A lone tyrosine, set on a strand among isoleucines, marked the binding site on bacterial large ribosomal subunit protein bL17. The site also took in neighbouring loops and an acidic stretch near the C-terminus, and the starting design was a helical minibinder of 89 residues.

Target: MRHKKLSRRFSRTSSHRQAMMRNLAISLIEHEIIKTTVEKGKELRRFLEPLITKSKNDTLHSRRTVLSKLNSNSAVSKLFGDIGPRFSETNGGYLRVIKAGFREGDKADICYIELTNRPDPEQLDSSDSEVVAEESN

Starting binder: HHYTPAERREIRRLKREIRRLMREALRRTEAERGRDPELARQFRYILQGLIRAFKRVMAAGNSIESLKELVDMLRSFLAYQRRQEAAQQ

Computed backbone of the complex, before any changes:
Amino acid sequence: MRHKKLSRRFSRTSSHRQAMMRNLAISLIEHEIIKTTVEKGKELRRFLEPLITKSKNDTLHSRRTVLSKLNSNSAVSKLFGDIGPRFSETNGGYLRVIKAGFREGDKADICYIELTNRPDPEQLDSSDSEVVAEESN
Amino acid sequence: HHYTPAERREIRRLKREIRRLMREALRRTEAERGRDPELARQFRYILQGLIRAFKRVMAAGNSIESLKELVDMLRSFLAYQRRQEAAQQ
Repeated sequence: MRHKKLSRRFSRTSSHRQAMMRNLAISLIEHEIIKTTVEKGKELRRFLEPLITKSKNDTLHSRRTVLSKLNSNSAVSKLFGDIGPRFSETNGGYLRVIKAGFREGDKADICYIELTNRPDPEQLDSSDSEVVAEESN
Repeated sequence: HHYTPAERREIRRLKREIRRLMREALRRTEAERGRDPELARQFRYILQGLIRAFKRVMAAGNSIESLKELVDMLRSFLAYQRRQEAAQQ
């Protein structure tokens, strides 16, 4: 009975980790930037970059493979239809991990993870500046 | 796609807060350019990413859950900026 409980606990912990990683990946695909801990961010990069590589070759087999990992039709659709093509000229290095201090309280190291498919801005472009500008209510 | 009046008020409140936080983050980013240009460059990457995420959430219909996530990300970013500023003074 103890072995059964230990196996169930160990398996549930692994299943929770896998589900967390899928959810982080889905959120990153949707928003193209997320905040997480540095350790989760590095793990997410290892999980998601191979899927971005597969998304550059849009075939039924590639879509099925990525769907089995993400378990989200909307994430797969955006990955293959939008994100993958943006990286057609790049091999690897699709995600940037930006260390950003630590979380209050438990001192966990925090990072932002984003897609790298844009040049380093010297300043905000006009469309981004307009979003920041106050809109009177 | 239909929001209740209460939900529309919450969306407006969240978007106003997001813009306020972004303006403060932009001000601190530009101030950092004179102190540490490489750190200011890192700040610009994060801020631009968050602005573009906000544009995506708005284009997708203003999900309250996504707007709240953006508020959390911006507040964390501002806290990071303030800690860097304090370490320089």

All structures were modelled and all binding effects were predicted from them, not measured. Each round edited the incumbent, the best binder so far.

## Round 1: Position 44

Arg44, on helix 2, was changed to Met. It had hydrogen-bonded to the backbone of target Pro121 and Glu122. This binder was predicted to bind about as strongly as the incumbent, which stayed. Methionine lay against target Pro121, Gln123 and Leu124, perhaps trading polar contacts for packing.

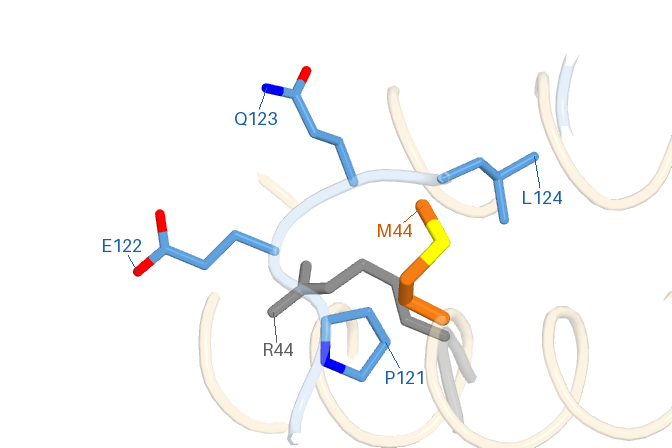
Arg44 to Met, with the old side chain gray, the new one orange and target Pro121 through Leu124 blue. Here and below, any dashes link polar atoms that lie close in one sampled model; only those that persist from model to model count as bonds in the text.

## Round 2: Position 51

Ile51 to Val shortened a helix 2 residue that touched target Leu124, Asp128, Val131 and Val132. Predicted binding moved in neither direction, and the edit was dropped. Valine lost only Leu124, apparently preserving enough nonpolar contact.

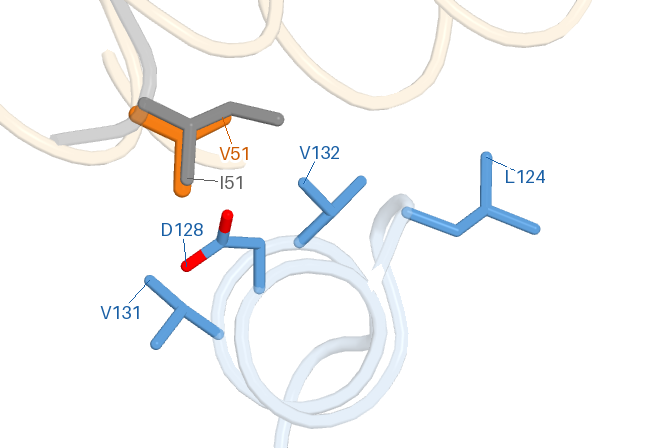
Ile51 to Val beside target Leu124, Asp128, Val131 and Val132.

## Round 3: Position 77

Phe77 to Trp enlarged a helix 3 residue whose backbone hydrogen-bonded to target Tyr112. The prediction was, in a word, better, and this became the incumbent. Tryptophan kept that bond and packed against target Ala100 and Tyr112, which may have helped.

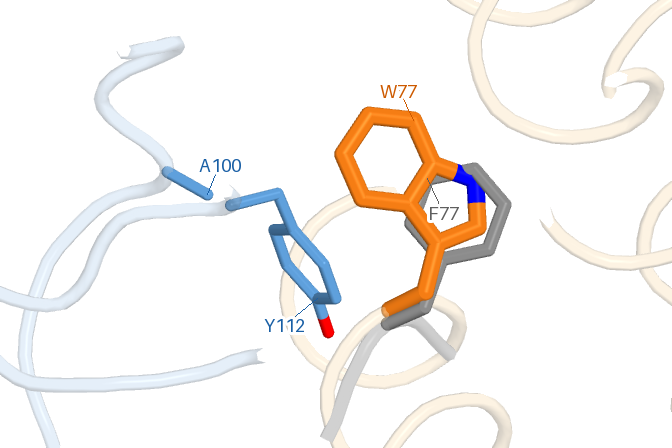
Phe77 to Trp beside target Ala100 and Tyr112.

## Round 4: Position 51

Ile51 to Gln altered the residue covering target Leu124, Asp128, Val131 and Val132. Relative to the incumbent, modelled binding deteriorated sharply. Glutamine retained only Val131, probably because a polar amide suited this largely hydrophobic patch poorly.

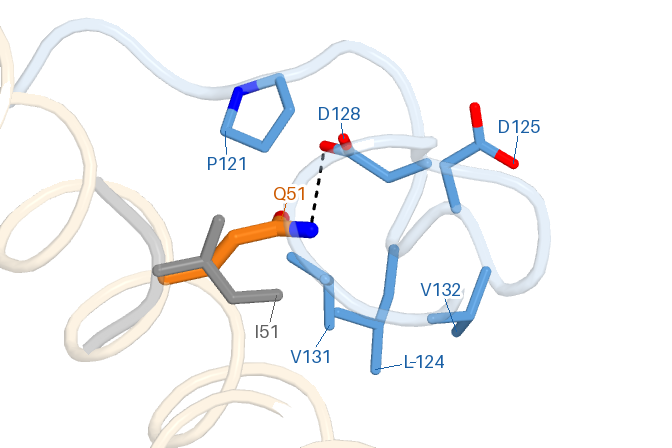
Ile51 to Gln near target Leu124, Asp128, Val131 and Val132.

## Round 5: Positions 55 and 69

Lys55 to Gly, on helix 2, accompanied Glu69 to Asn, on helix 3. The lysine had formed a salt bridge with target Asp128 and contacted Ser127 and Val131, while the glutamate had hydrogen-bonded to target Ser27. The computed effect on binding was negative. Glycine made no lasting contact, and asparagine merely grazed target His31. Lost polar bonds or glycine's tendency to loosen helices could have been responsible.

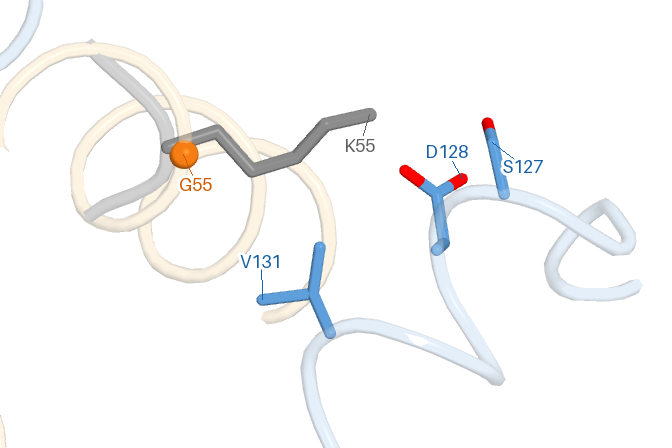
Lys55 to Gly beside target Ser127, Asp128 and Val131.

## Round 6: Position 44

Arg44 to Ala truncated a side chain lying along target Pro121, Glu122 and Gln123. The variant was expected to bind about as well as the incumbent and was set aside. Alanine scarcely reached Pro121, suggesting that arginine's contacts were dispensable.

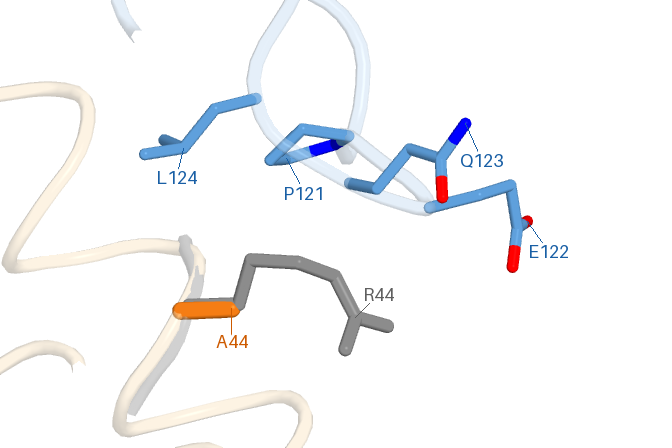
Arg44 to Ala beside target Pro121 through Leu124.

## Round 7: Position 50

Leu50 to Phe replaced a helix 2 residue resting on target Ile33. Predicted binding went steeply downward. The ring touched both Ile33 and Tyr112 of the target, but hydrogen bonds to target Glu114 and Ser27 disappeared elsewhere. Its bulk may have shifted the binder.

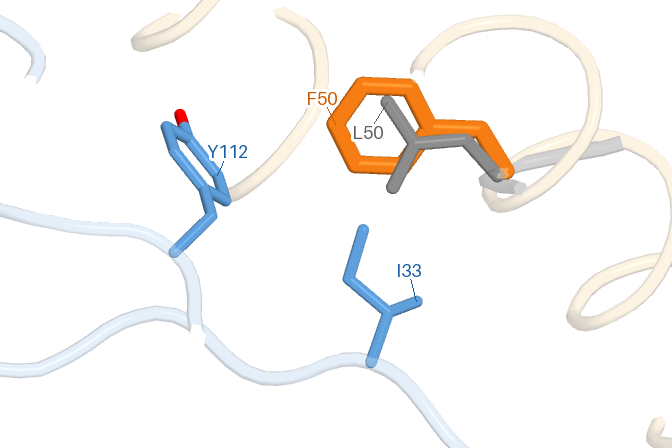
Leu50 to Phe beside target Ile33 and Tyr112.

## Round 8: Positions 41 and 72

Arg41 to His, on helix 2, came with Asp72 to Trp, on helix 3. The arginine had touched target Asp120, and the aspartate had formed a salt bridge with target Lys35. The prediction was far worse. Histidine hydrogen-bonded to Asp120, while tryptophan only brushed Lys35. Losing the charge pair was a plausible cause, although neither edit was tested alone.

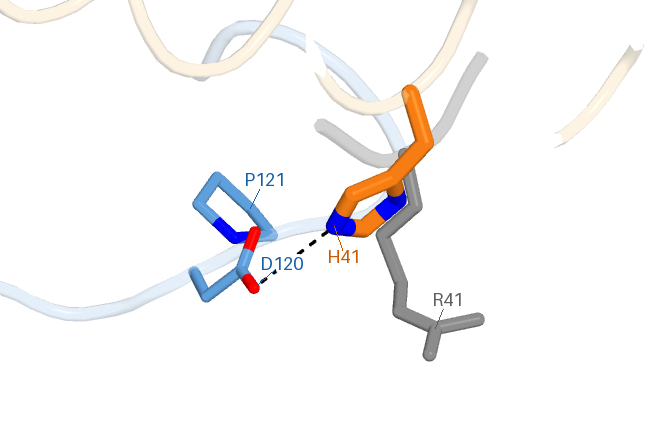
Arg41 to His beside target Asp120 and Pro121.

## Round 9: Positions 77 and 83

Trp77 to Leu and Arg83 to Gln both altered helix 3. Tryptophan had packed against target Ala100 and Tyr112, whereas arginine had only skimmed target Phe102 and Glu104. Modelled binding improved, and both edits were carried forward. Glutamine lay against Phe102 and hydrogen-bonded to its backbone. Leucine kept just the backbone bond to Tyr112, but binder Ile46 and Leu50 now reached that tyrosine. Either the new bond or the repacking could have explained the gain.

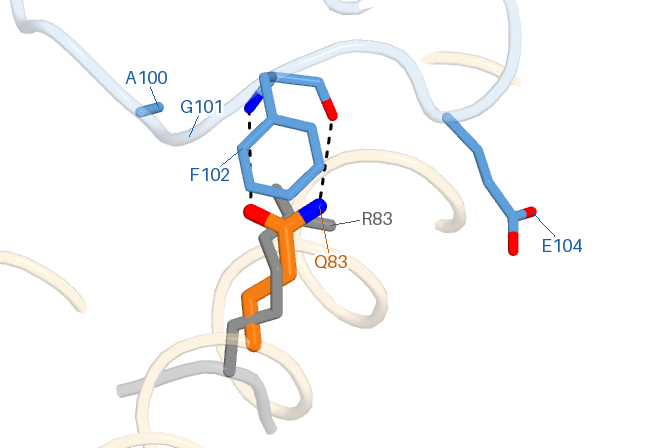
Arg83 to Gln near target Phe102 and Glu104.

## Round 10: Positions 19 and 22

Arg19 to Gln and Met22 to Tyr changed helix 1. Arginine had hydrogen-bonded to the backbone of target Val131, and methionine had touched target Val132. The predicted effect on binding was strongly negative. Both new residues contacted Val132, with glutamine bonding to its backbone. Some distant contacts vanished, but the local ones did not explain so large a loss.

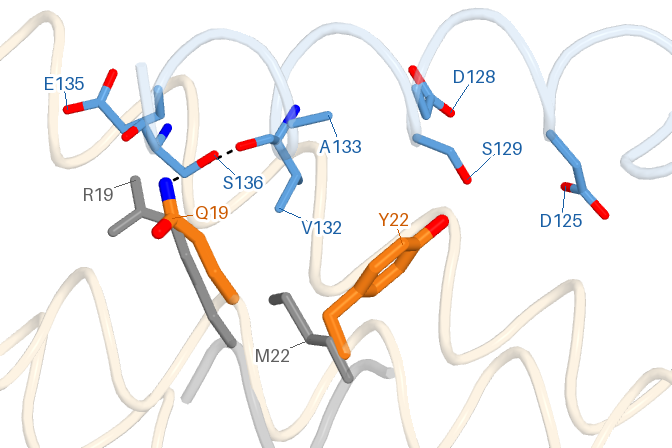
Arg19 to Gln and Met22 to Tyr around target Val132.

## Round 11: Position 45

Tyr45 to Trp enlarged a helix 2 residue that hydrogen-bonded to target Arg96 and Glu114 and nestled against Ile98, Arg118 and Asp120. Computed binding roughly matched that of the incumbent, which stayed. Tryptophan kept the Glu114 bond and much of the packing and added target Pro119, apparently an even exchange.

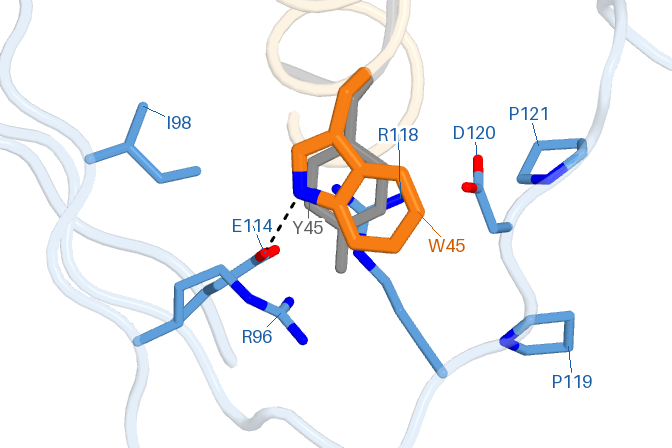
Tyr45 to Trp among target Arg96, Glu114, Arg118 and Pro119.

## Round 12: Position 50

Leu50 to His replaced the residue now touching target Ile33 and Tyr112. Predicted binding fell sharply. Histidine kept Tyr112 but lost Ile33. Together with the phenylalanine result, this suggested that flat rings, polar or not, fitted less well than leucine.

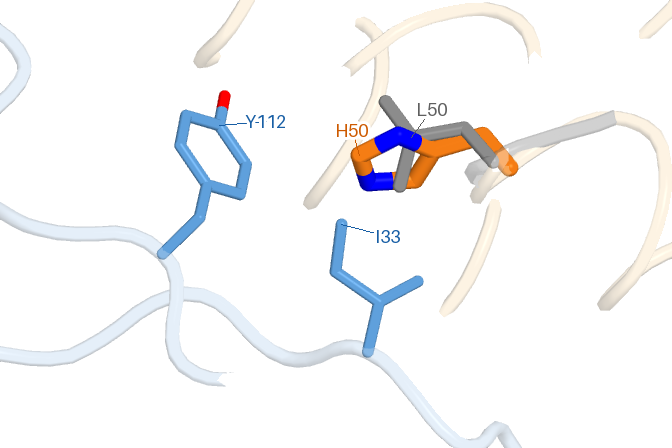
Leu50 to His beside target Ile33 and Tyr112.

## Round 13: Positions 46 and 69

Ile46 to Phe, on helix 2, was paired with Glu69 to Asp. Isoleucine had packed against target Ile98 and Tyr112, while glutamate had by now only grazed target Ser27 and His31. The prediction was much worse. The binder could not be placed reliably, so crowding by the new ring remained a conjecture.

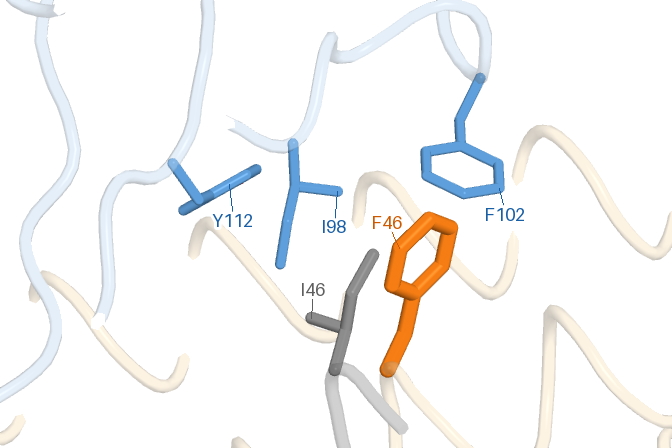
Ile46 to Phe near target Ile98, Phe102 and Tyr112.

## Round 14: Positions 50 and 83

Leu50 to His was combined with Gln83 to Asn. Leucine had touched target Ile33 and Tyr112, and glutamine had engaged target Phe102. Modelled binding deteriorated greatly, and no trustworthy arrangement emerged. Histidine alone had already caused a large drop, leaving asparagine's contribution unknown.

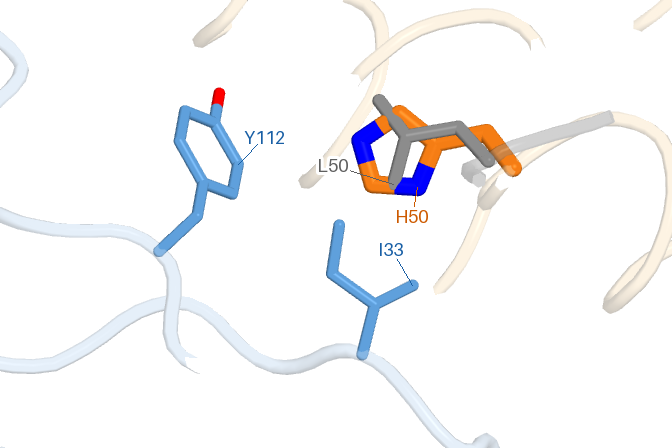
Leu50 to His near target Ile33 and Tyr112.

## Round 15: Position 44

Arg44 to Lys conserved the charge of a residue contacting target Glu122 and Gln123. The predicted effect was neutral, and arginine stayed. Lysine kept the bond to the Glu122 backbone without the packing, again implying a tolerant position.

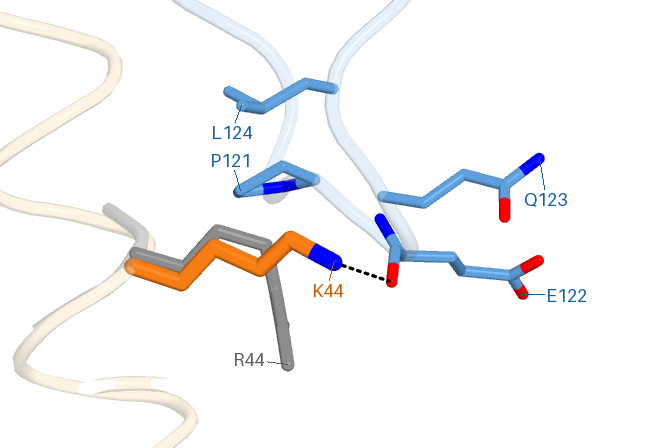
Arg44 to Lys beside target Pro121 through Leu124.

## Round 16: Position 45

Tyr45 to Arg replaced the ring seated among target Arg96, Ile98, Glu114, Arg118 and Asp120. This binder was predicted to bind about as strongly as the incumbent and was not kept. Arginine formed salt bridges with Glu114 and Asp120, perhaps offset by repulsion from Arg96.

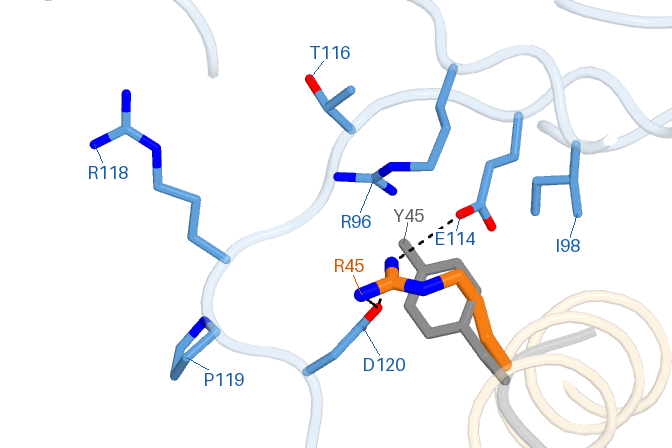
Tyr45 to Arg among target Arg96, Glu114 and Asp120.

## Round 17: Positions 27 and 45

Arg27 to Ala, on helix 1, joined Tyr45 to Arg. Arg27 had made no persistent target contact, while tyrosine had hydrogen-bonded to target Arg96 and Glu114. Computed binding stayed level, and the incumbent remained. Alanine likewise found no partner, and Arg45 again paired with target Glu114 and Asp120, near Arg96 and Arg118. Attraction and repulsion may again have balanced.

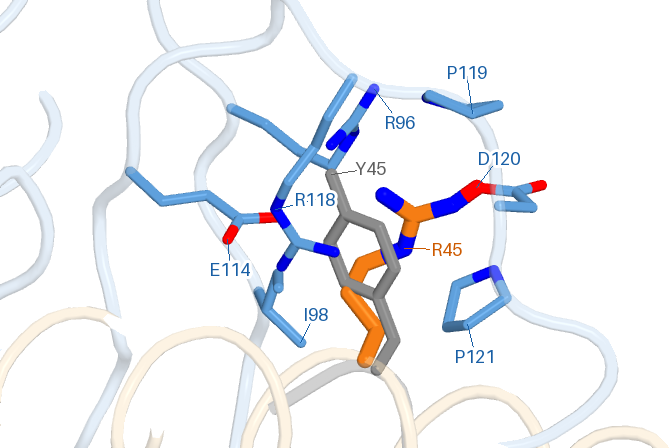
Tyr45 to Arg among target Arg96, Glu114, Arg118 and Asp120.

## Round 18: Position 69

Glu69 to Lys reversed a charge in glancing contact with target Ser27 and His31. The prediction was, in short, neutral, and the edit was dropped. Lysine touched the same residues just as lightly, so charge seemed to matter little here.

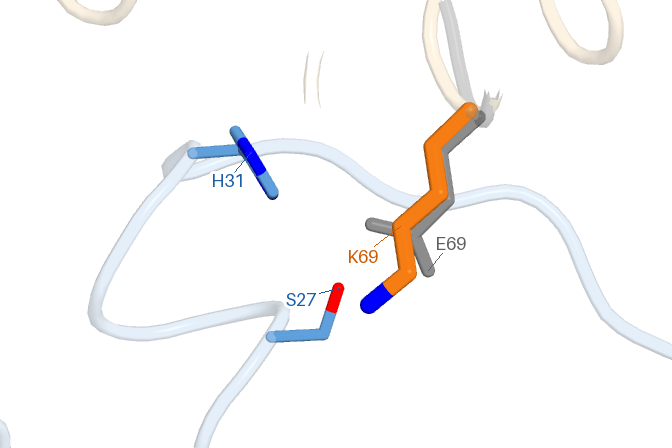
Glu69 to Lys beside target Ser27 and His31.

## What the predictions favored

The best design came from round 9 and differed from the start by Phe77 to Leu and Arg83 to Gln. It was predicted to bind far better than the starting binder, with a confidently modelled interface.

Final binder: HHYTPAERREIRRLKREIRRLMREALRRTEAERGRDPELARQFRYILQGLIRAFKRVMAAGNSIESLKELVDMLRSLLAYQRQQEAAQQ

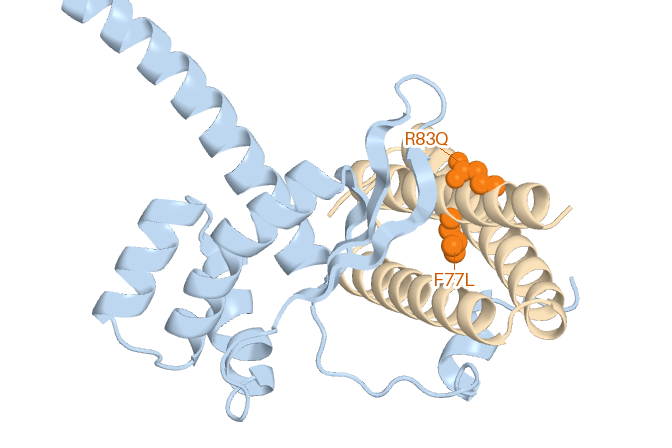
The final complex, with the target pale blue, the binder pale orange and side chains changed from the start as orange spheres.

The predictions favored branched aliphatic side chains along binder helix 2: leucine at 50 against target Ile33 and Tyr112, isoleucine or valine at 51 against target Val131 and Val132, and probably isoleucine at 46. On helix 3 they favored Leu77 together with Gln83, whose amide reached the backbone of target Phe102. Paired edits suggested, less directly, keeping binder Lys55 and Asp72 opposite target Asp128 and Lys35, along with binder Arg19 and Met22.

Binder position 45 accepted each large, hydrogen-bonding side chain tried, and position 44 tolerated varied chemistry, as 69 did a charge reversal. The clearest things to avoid were rings at 50 and a polar amide at 51.